Mutations in an antibody Fv designed against a DUF2493 domain-containing protein

The target is a DUF2493 domain-containing protein from Clostridiales Family XVII. Incertae Sedis.

Target sequence: MWRIIICGSRHWTDPAPIARVIQALPPDTVVITGGAPGADALAHRLALQRGLRTGVFPAAWATEGRRAGPLRNQRMLEAGADAVYAFRCPGASPGTDHMVRIARAAHVPVRVITPDLPEPQGDTPLTAR

Starting Fv (heavy chain H: and light chain L:, each numbered sequentially): VH: EVQLVESGAEVKKPGSSVKVSCKASGGDFSKSDISWVRQAPGQGLEWMGRILVIFDIARYAQKFQGRVTITADESTSTAYMELSSLRSEDTAVYYCARLNYVGGVIFFDYWGQGTTVTVSS VL: QSALTQPASVSGSLGQSVTISCTGTSSDIASVNYVSWYQQHPGKAPNLMIYDTTRASGVSNRFSGSKSGNTASLTISGLQAEDEADYYCSSTTKSNDFVFGGGTKLTVL

Computed backbone of the complex, before any changes:
Amino acid sequence: MWRIIICGSRHWTDPAPIARVIQALPPDTVVITGGAPGADALAHRLALQRGLRTGVFPAAWATEGRRAGPLRNQRMLEAGADAVYAFRCPGASPGTDHMVRIARAAHVPVRVITPDLPEPQGDTPLTAR
Amino acid sequence: EVQLVESGAEVKKPGSSVKVSCKASGGDFSKSDISWVRQAPGQGLEWMGRILVIFDIARYAQKFQGRVTITADESTSTAYMELSSLRSEDTAVYYCARLNYVGGVIFFDYWGQGTTVTVSS
Amino acid sequence: QSALTQPASVSGSLGQSVTISCTGTSSDIASVNYVSWYQQHPGKAPNLMIYDTTRASGVSNRFSGSKSGNTASLTISGLQAEDEADYYCSSTTKSNDFVFGGGTKLTVL
Repeated sequence: MWRIIICGSRHWTDPAPIARVIQALPPDTVVITGGAPGADALAHRLALQRGLRTGVFPAAWATEGRRAGPLRNQRMLEAGADAVYAFRCPGASPGTDHMVRIARAAHVPVRVITPDLPEPQGDTPLTAR
Repeated sequence: EVQLVESGAEVKKPGSSVKVSCKASGGDFSKSDISWVRQAPGQGLEWMGRILVIFDIARYAQKFQGRVTITADESTSTAYMELSSLRSEDTAVYYCARLNYVGGVIFFDYWGQGTTVTVSS
Repeated sequence: QSALTQPASVSGSLGQSVTISCTGTSSDIASVNYVSWYQQHPGKAPNLMIYDTTRASGVSNRFSGSKSGNTASLTISGLQAEDEADYYCSSTTKSNDFVFGGGTKLTVL
């Protein structure tokens, strides 16, 4: 069984890049998410639609406060993972960046995927800065 | 009609490493799930690990964890298995085999011809 | 050694039928994945015969697979000399390892 963490920005809205990853997975895959909005929610829905097993690790905000996200990310890795796929929007994404950092420190393969826009906010040089 | 062709036989000293190749033709290598299976003389088949080529991720049997590395090169349609810290009990035929999936059933549908690795002093 | 148990050997005469069993521990093997069967002639690679109960392409209808509980069976009818080989079953564990049975040597008398 492959155990694949899919995480990403809370503002990720495009299901297509996530669906491409999920459709390429072997049927013996468990898709693991943190239960957040955006990339996590899309990945969970798409994995269920494909009939894959899923694992959801919600953050315990009520008991862990501001540390709930990072502590949840650590629990996800400690449960075991063969890879992390992070769907990251431009701008601040501290939960996604934390998962990427701890996965790399644990020698878990990480792939970071950015939005698949024809023009990533396009000809505007402000996004390139 | 997938074919898997492995590299030639090897003779190695204890403590060294061996890297066996498995070149695939036919089918879509980028979507392949390739396993390595070995067979010591007069013994049964032993699964060593697998690689999912499209994601470039590998998983190893616990017995081989830390000694085996499985990789793939999409540009040459070739999978590799490297076994380090060789001992005499690593003398075996090493097969690559492709995993396939039909209706939730997982099986090895194509096999390489096998590579004999002999570890002797 | 293996979570899949096969008899070490079976024998049968030309034209007879034989059955090779493959028995796993209860839920660890049979709950997630189905058994597959491989034939191996001396000096050759294994060859897929049956996955679950489906014959692989090009495999004679003399070969059939069945399962009941934690036991899968390979039945070879109308035994021929070329059926003399080693036969392996395979499945997966809940921990995602692939396992093979210890193998069964078929002798055609």

All structures and effects on binding described here come from computation, and none has been measured.

Trial 1. H:I106L changes a CDR-H3 isoleucine that rests against target D28. Predicted affinity is lower, and the starting design remains the parent sequence. The variant cannot be placed reliably on the target, so its contacts are unknown. Leucine has the same size as isoleucine but branches further from the backbone, which suggests that shape matters here as well as hydrophobicity.

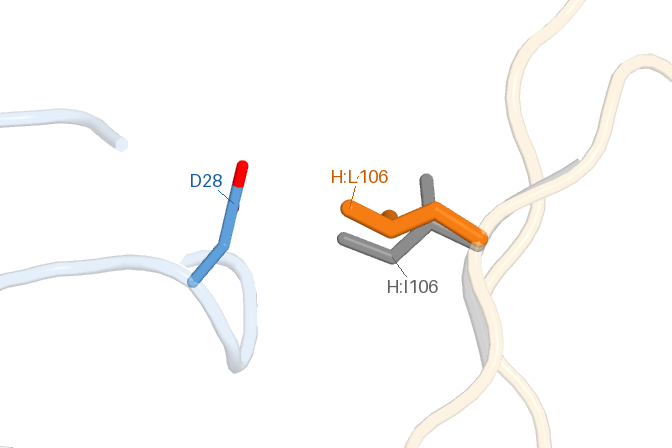
H:I106L beside target D28, with the old side chain in gray, the new one in orange and the target in blue. The close-ups each come from a single predicted structure, whose polar contacts are dashed; the text goes by what most predictions agree on, which may be fewer bonds.

Trial 2. H:Y101F removes the hydroxyl from a CDR-H3 tyrosine that lies against target P26 and P27. The mutation is predicted to be deleterious and is dropped. No dependable model of the complex emerges. Phenylalanine keeps an aromatic ring suited to proline packing, so the parent's contacts do not explain the loss; the hydroxyl may help solvate or position the loop.

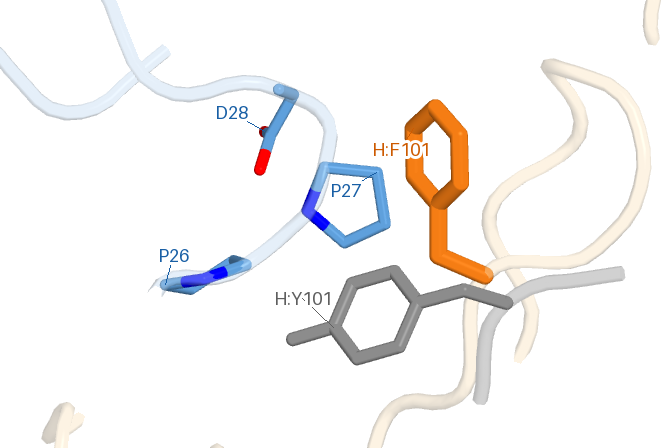
H:Y101F with target P26, P27 and D28.

Trial 3. H:D33T replaces a CDR-H1 aspartate that forms a hydrogen bond with target W2. Predicted affinity falls below that of the parent sequence, and aspartate stays. The binding mode of the variant is uncertain. Threonine can also form hydrogen bonds, but it is uncharged and has a shorter reach, so it may be a poorer partner for the tryptophan.

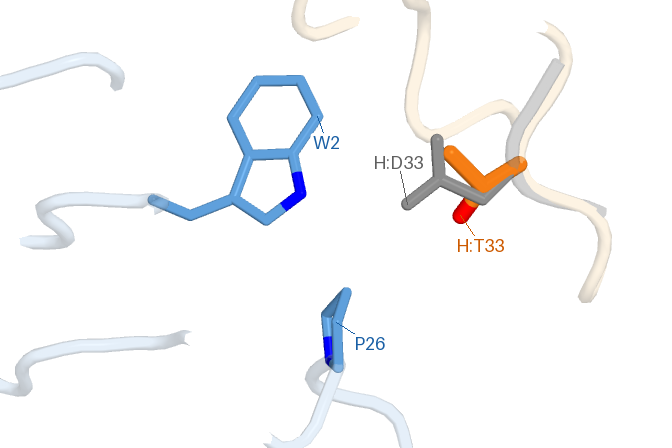
H:D33T with target W2 and P26.

Trial 4. H:D33F puts an aromatic ring in place of the same hydrogen-bonding partner of target W2. This mutation is also predicted to be deleterious and is discarded. The model gives no trustworthy contacts for the ring. Since a small polar residue and a large nonpolar one both fall short, the carboxylate itself may be useful in this parent sequence.

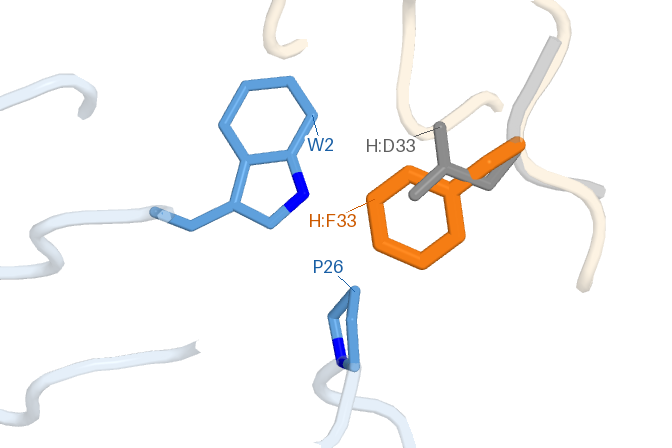
H:D33F with target W2 and P26.

Trial 5. H:R50V shortens a CDR-H2 arginine that lies along target W2 and forms a salt bridge with target D28. The variant has lower predicted affinity and is not kept. Its position on the target is unresolved. Valine lacks both the charge to pair with aspartate and the length of arginine, so it probably gives up both interactions.

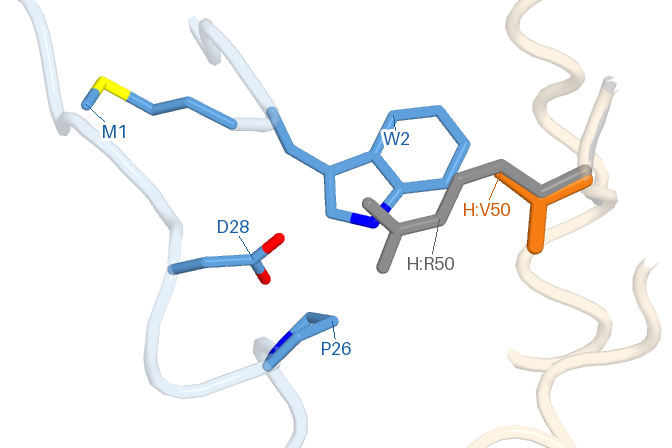
H:R50V with target M1, W2, P26 and D28.

Trial 6. H:R50E reverses the charge of that arginine, the partner of target W2 and D28. The effect is predicted to be deleterious, and the parent sequence stands. Again no reliable complex is obtained. Glutamate would be expected to repel target D28, and the two substitutions together suggest a need for a long, positively charged side chain.

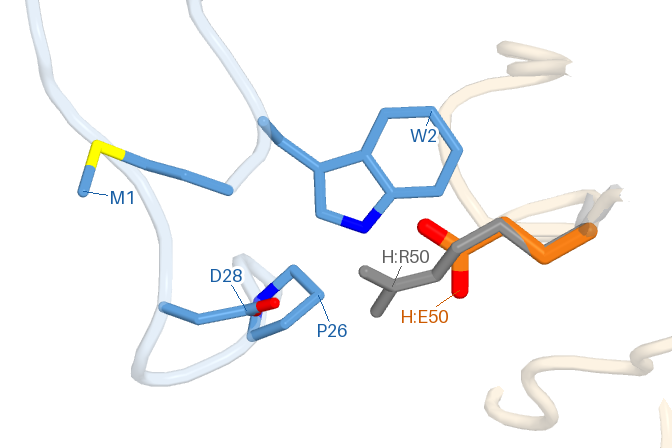
H:R50E with target M1, W2, P26 and D28.

Trial 7. H:I51L alters a CDR-H2 residue that only grazes target W2. The mutation is predicted to be neutral and is not carried forward. The leucine makes no persistent contact with the target. A position that contributes so little to the interface can plausibly accept a similar hydrophobic residue without gain or cost.

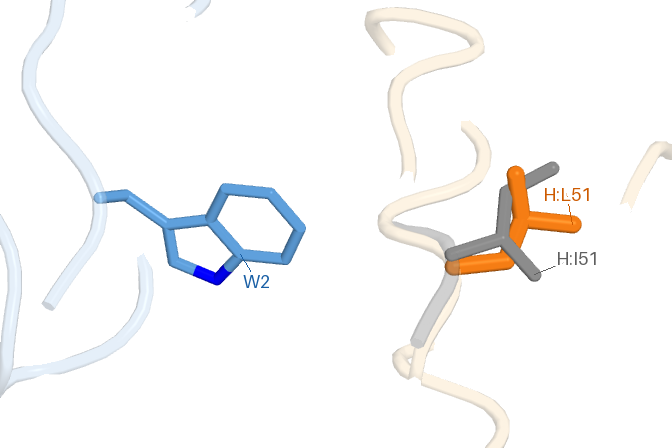
H:I51L with target W2.

Trial 8. H:K31D reverses the charge of a CDR-H1 residue that has no lasting contact with the target. Predicted affinity is higher, and the variant becomes the parent sequence. The aspartate makes no stable contact either, but the contacts of CDR-H2 shift. H:F55 leaves target A24 and L25 and settles against target A83, P109 and R111, while H:I57 loses target A83. The benefit is therefore probably indirect, arising from this repositioning or from altered long-range electrostatics.

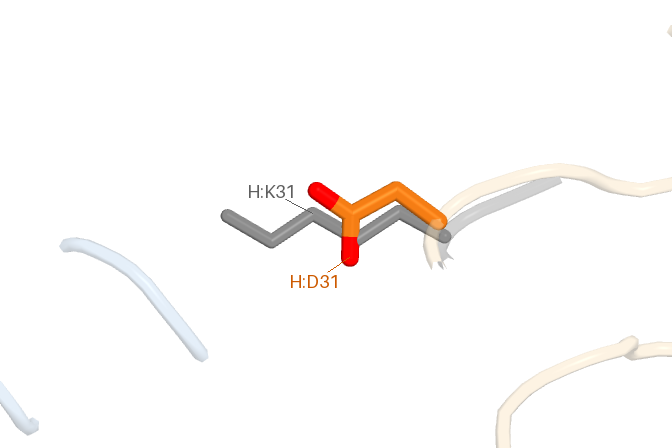
H:K31D, with no target residue near enough to be drawn.

Trial 9. H:R59L replaces a CDR-H2 arginine that, in the current parent sequence, donates a hydrogen bond to the backbone of target M1 and leans on target W2. Predicted affinity is much lower, so arginine is retained. The variant has no well-defined binding mode. Leucine could offer nonpolar surface to the tryptophan, but its side chain cannot form the hydrogen bond, which may account for part of the loss.

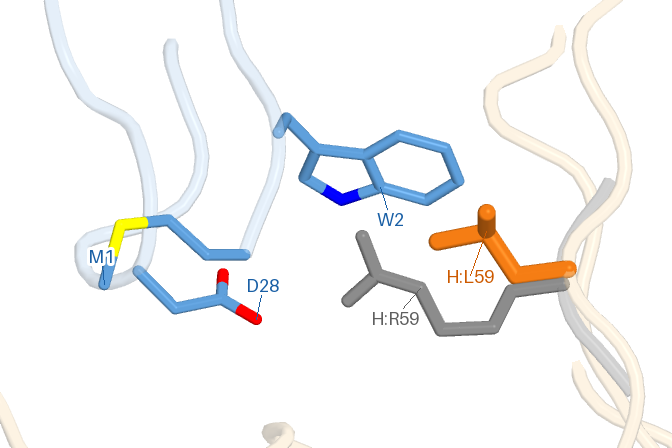
H:R59L with target M1, W2 and D28.

Trial 10. H:F55L removes the aromatic ring from a CDR-H2 residue seated against target A83, Y85, P109 and R111. The mutation is predicted to be strongly deleterious and is rejected. Contacts for the leucine cannot be assigned with confidence. Tyrosine, proline and arginine all interact well with a flat aromatic ring, and a smaller, branched side chain probably covers this patch poorly.

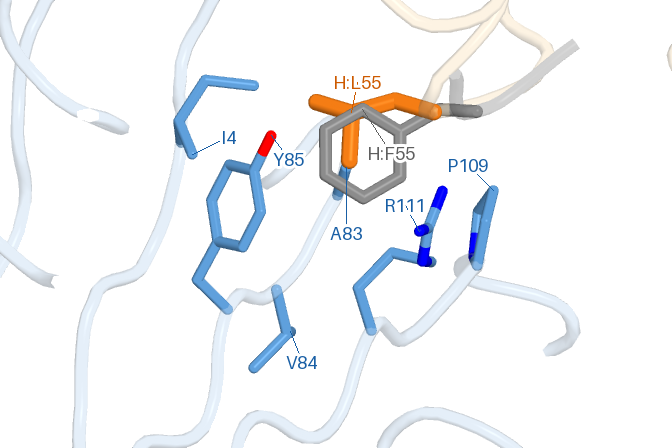
H:F55L with target I4, A83, V84, Y85, P109 and R111.

Trial 11. H:R59G deletes the side chain that reaches the backbone of target M1 and touches target W2. Predicted affinity is far lower, leaving the parent sequence unchanged. The model does not settle on a reliable complex. Glycine may loosen the backbone, but because leucine also fares badly, the simpler inference is that the reach and polar tip of arginine are needed.

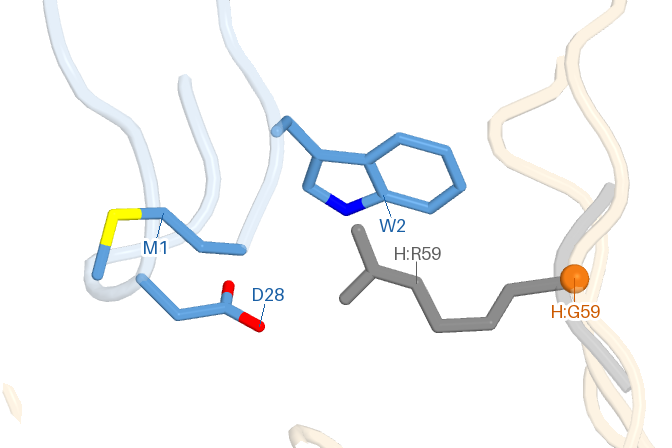
H:R59G with target M1, W2 and D28.

Trial 12. H:G104D adds an acidic side chain at a CDR-H3 position in marginal contact with target P27. It is predicted to be beneficial and joins H:K31D in the parent sequence. The aspartate still only brushes target P27, and elsewhere L:N96 loses its packing against target M1 and D28. These contacts do not explain the gain. Replacing glycine may restrict the loop to a useful conformation, or the added negative charge may help at a distance.

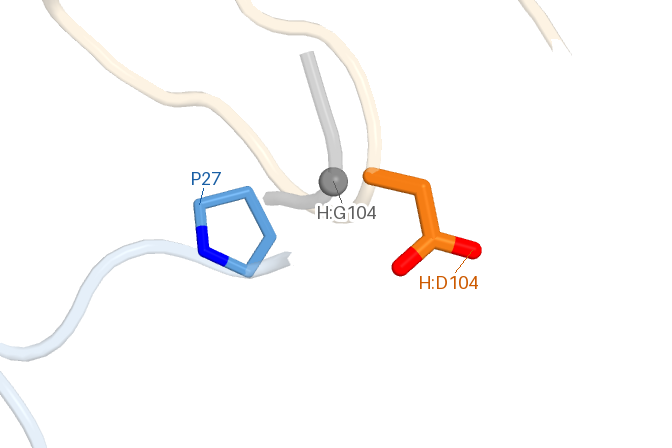
H:G104D with target P27.

Trial 13. H:I57T introduces a smaller, more polar side chain at a CDR-H2 position that touches target W2, D82, A83 and P109. The variant has much lower predicted affinity and is set aside. It yields no credible bound structure. Threonine preserves the branching of isoleucine, so the likely cost is the loss of nonpolar surface against a largely hydrophobic patch.

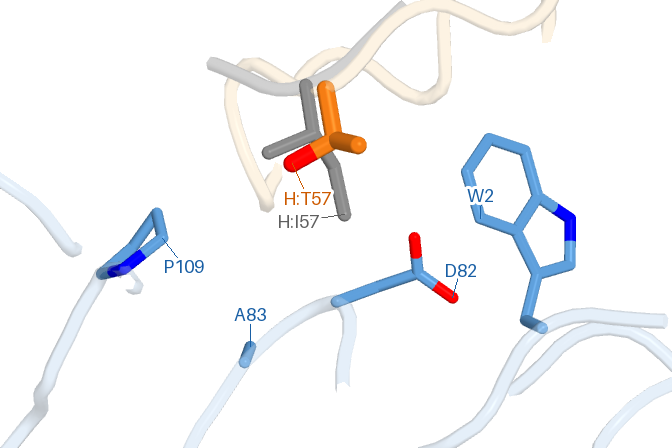
H:I57T with target W2, D82, A83 and P109.

Trial 14. H:Y101S exchanges the CDR-H3 tyrosine that covers target P26 and P27 for a small hydroxyl-bearing residue. This is predicted to be strongly deleterious, and tyrosine is kept. Where the variant would sit is unclear. Serine probably cannot cover the prolines as a ring does. Taken with trial 2, the result suggests that neither a ring alone nor a hydroxyl alone substitutes for tyrosine.

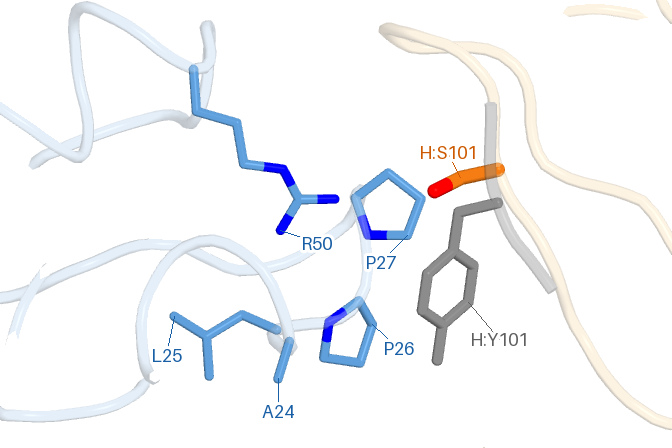
H:Y101S with target A24, L25, P26, P27 and R50.

Trial 15. L:N96W places a large aromatic residue at a CDR-L3 position that now has no consistent contact with the target. Predicted affinity is much higher, and the mutation enters the parent sequence. The tryptophan lies against target P27 and D28. Meanwhile H:R59 trades a salt bridge with target D82 for one with target D28, H:I57 loses target P109, and H:I106 loses target D28. The indole probably supplies packing that the short asparagine cannot, although the rearranged salt bridge may also contribute.

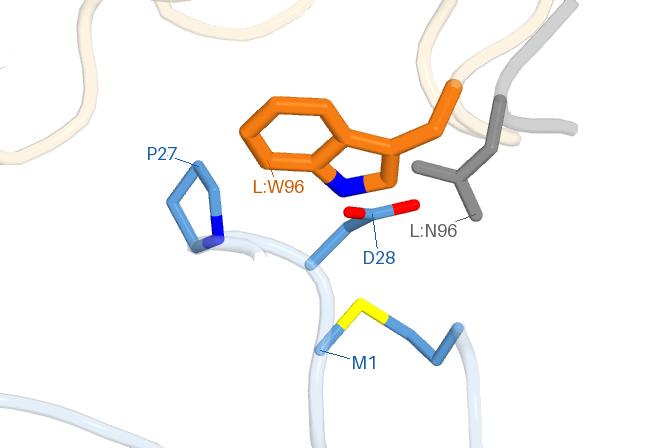
L:N96W with target M1, P27 and D28.

Trial 16. H:I57T is tested in the parent sequence containing L:N96W, where the isoleucine touches target W2 and D82. The mutation is predicted to be strongly deleterious and is not adopted. Threonine keeps the contact with target W2 but not with target D82, and nearby H:F55 gains target I4 while losing target P109 and R111. Both trials of this mutation point to a need for the nonpolar bulk of isoleucine, which may also help hold H:F55 in place.

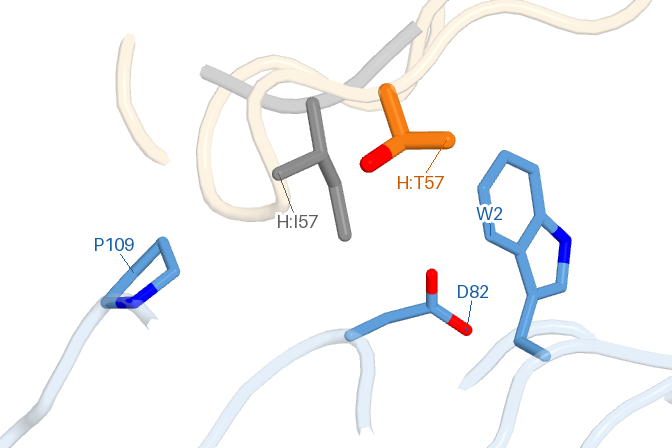
H:I57T with target W2, D82 and P109.

The best design is the variant from trial 15, which carries H:K31D, H:G104D and L:N96W. Its predicted affinity is much higher than that of the starting design, and its interface is modelled with confidence.

Final sequence: VH: EVQLVESGAEVKKPGSSVKVSCKASGGDFSDSDISWVRQAPGQGLEWMGRILVIFDIARYAQKFQGRVTITADESTSTAYMELSSLRSEDTAVYYCARLNYVGDVIFFDYWGQGTTVTVSS VL: QSALTQPASVSGSLGQSVTISCTGTSSDIASVNYVSWYQQHPGKAPNLMIYDTTRASGVSNRFSGSKSGNTASLTISGLQAEDEADYYCSSTTKSWDFVFGGGTKLTVL

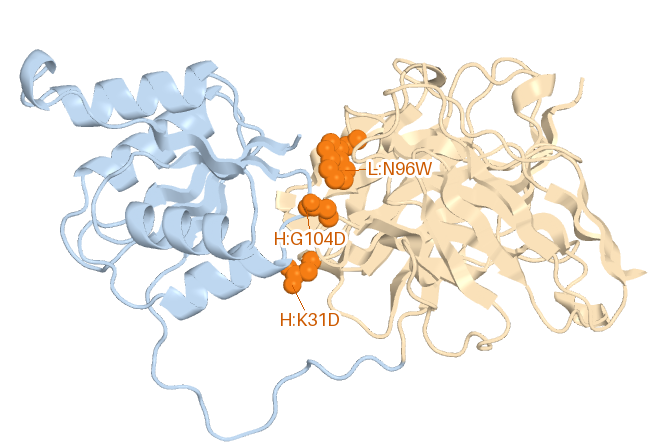
The final complex, with the target in pale blue, the binder in pale orange and the side chains from H:K31D, H:G104D and L:N96W as orange spheres.

The predictions favor a binder that surrounds target W2 and covers the target loop from L25 to D28. H:R50, H:L52, H:I57 and H:R59 all lie against the tryptophan. Both arginines also pair with target D28, and H:R59 bonds to the backbone of target M1, so long, positive side chains suit these positions. The target prolines favor aromatic and aliphatic partners: H:Y101 spans target L25 to P27, H:L52 meets target P26, H:I106 meets target P27, and L:W96, the source of the largest predicted gain, covers target P27 and D28.

A neighboring patch, formed by target A83, Y85, P109 and R111, favors the aromatic ring of H:F55. Target R111 also makes a backbone hydrogen bond with H:I54 and a salt bridge with framework residue H:E74, although neither position is tested by mutation. At the periphery, aspartate is preferred at H:31 and H:104, apparently for indirect reasons.

The predictions disfavor removing either arginine, replacing H:F55 or H:Y101 with smaller residues, and putting threonine at H:57. H:D33 is also best retained, since both replacements lower predicted affinity in the starting design, even though its hydrogen bond is not among the final contacts. Even conservative changes at contacting positions, such as H:I106L and H:Y101F, carry a predicted cost, whereas every predicted gain comes from a position that has little or no contact with the target in its parent sequence.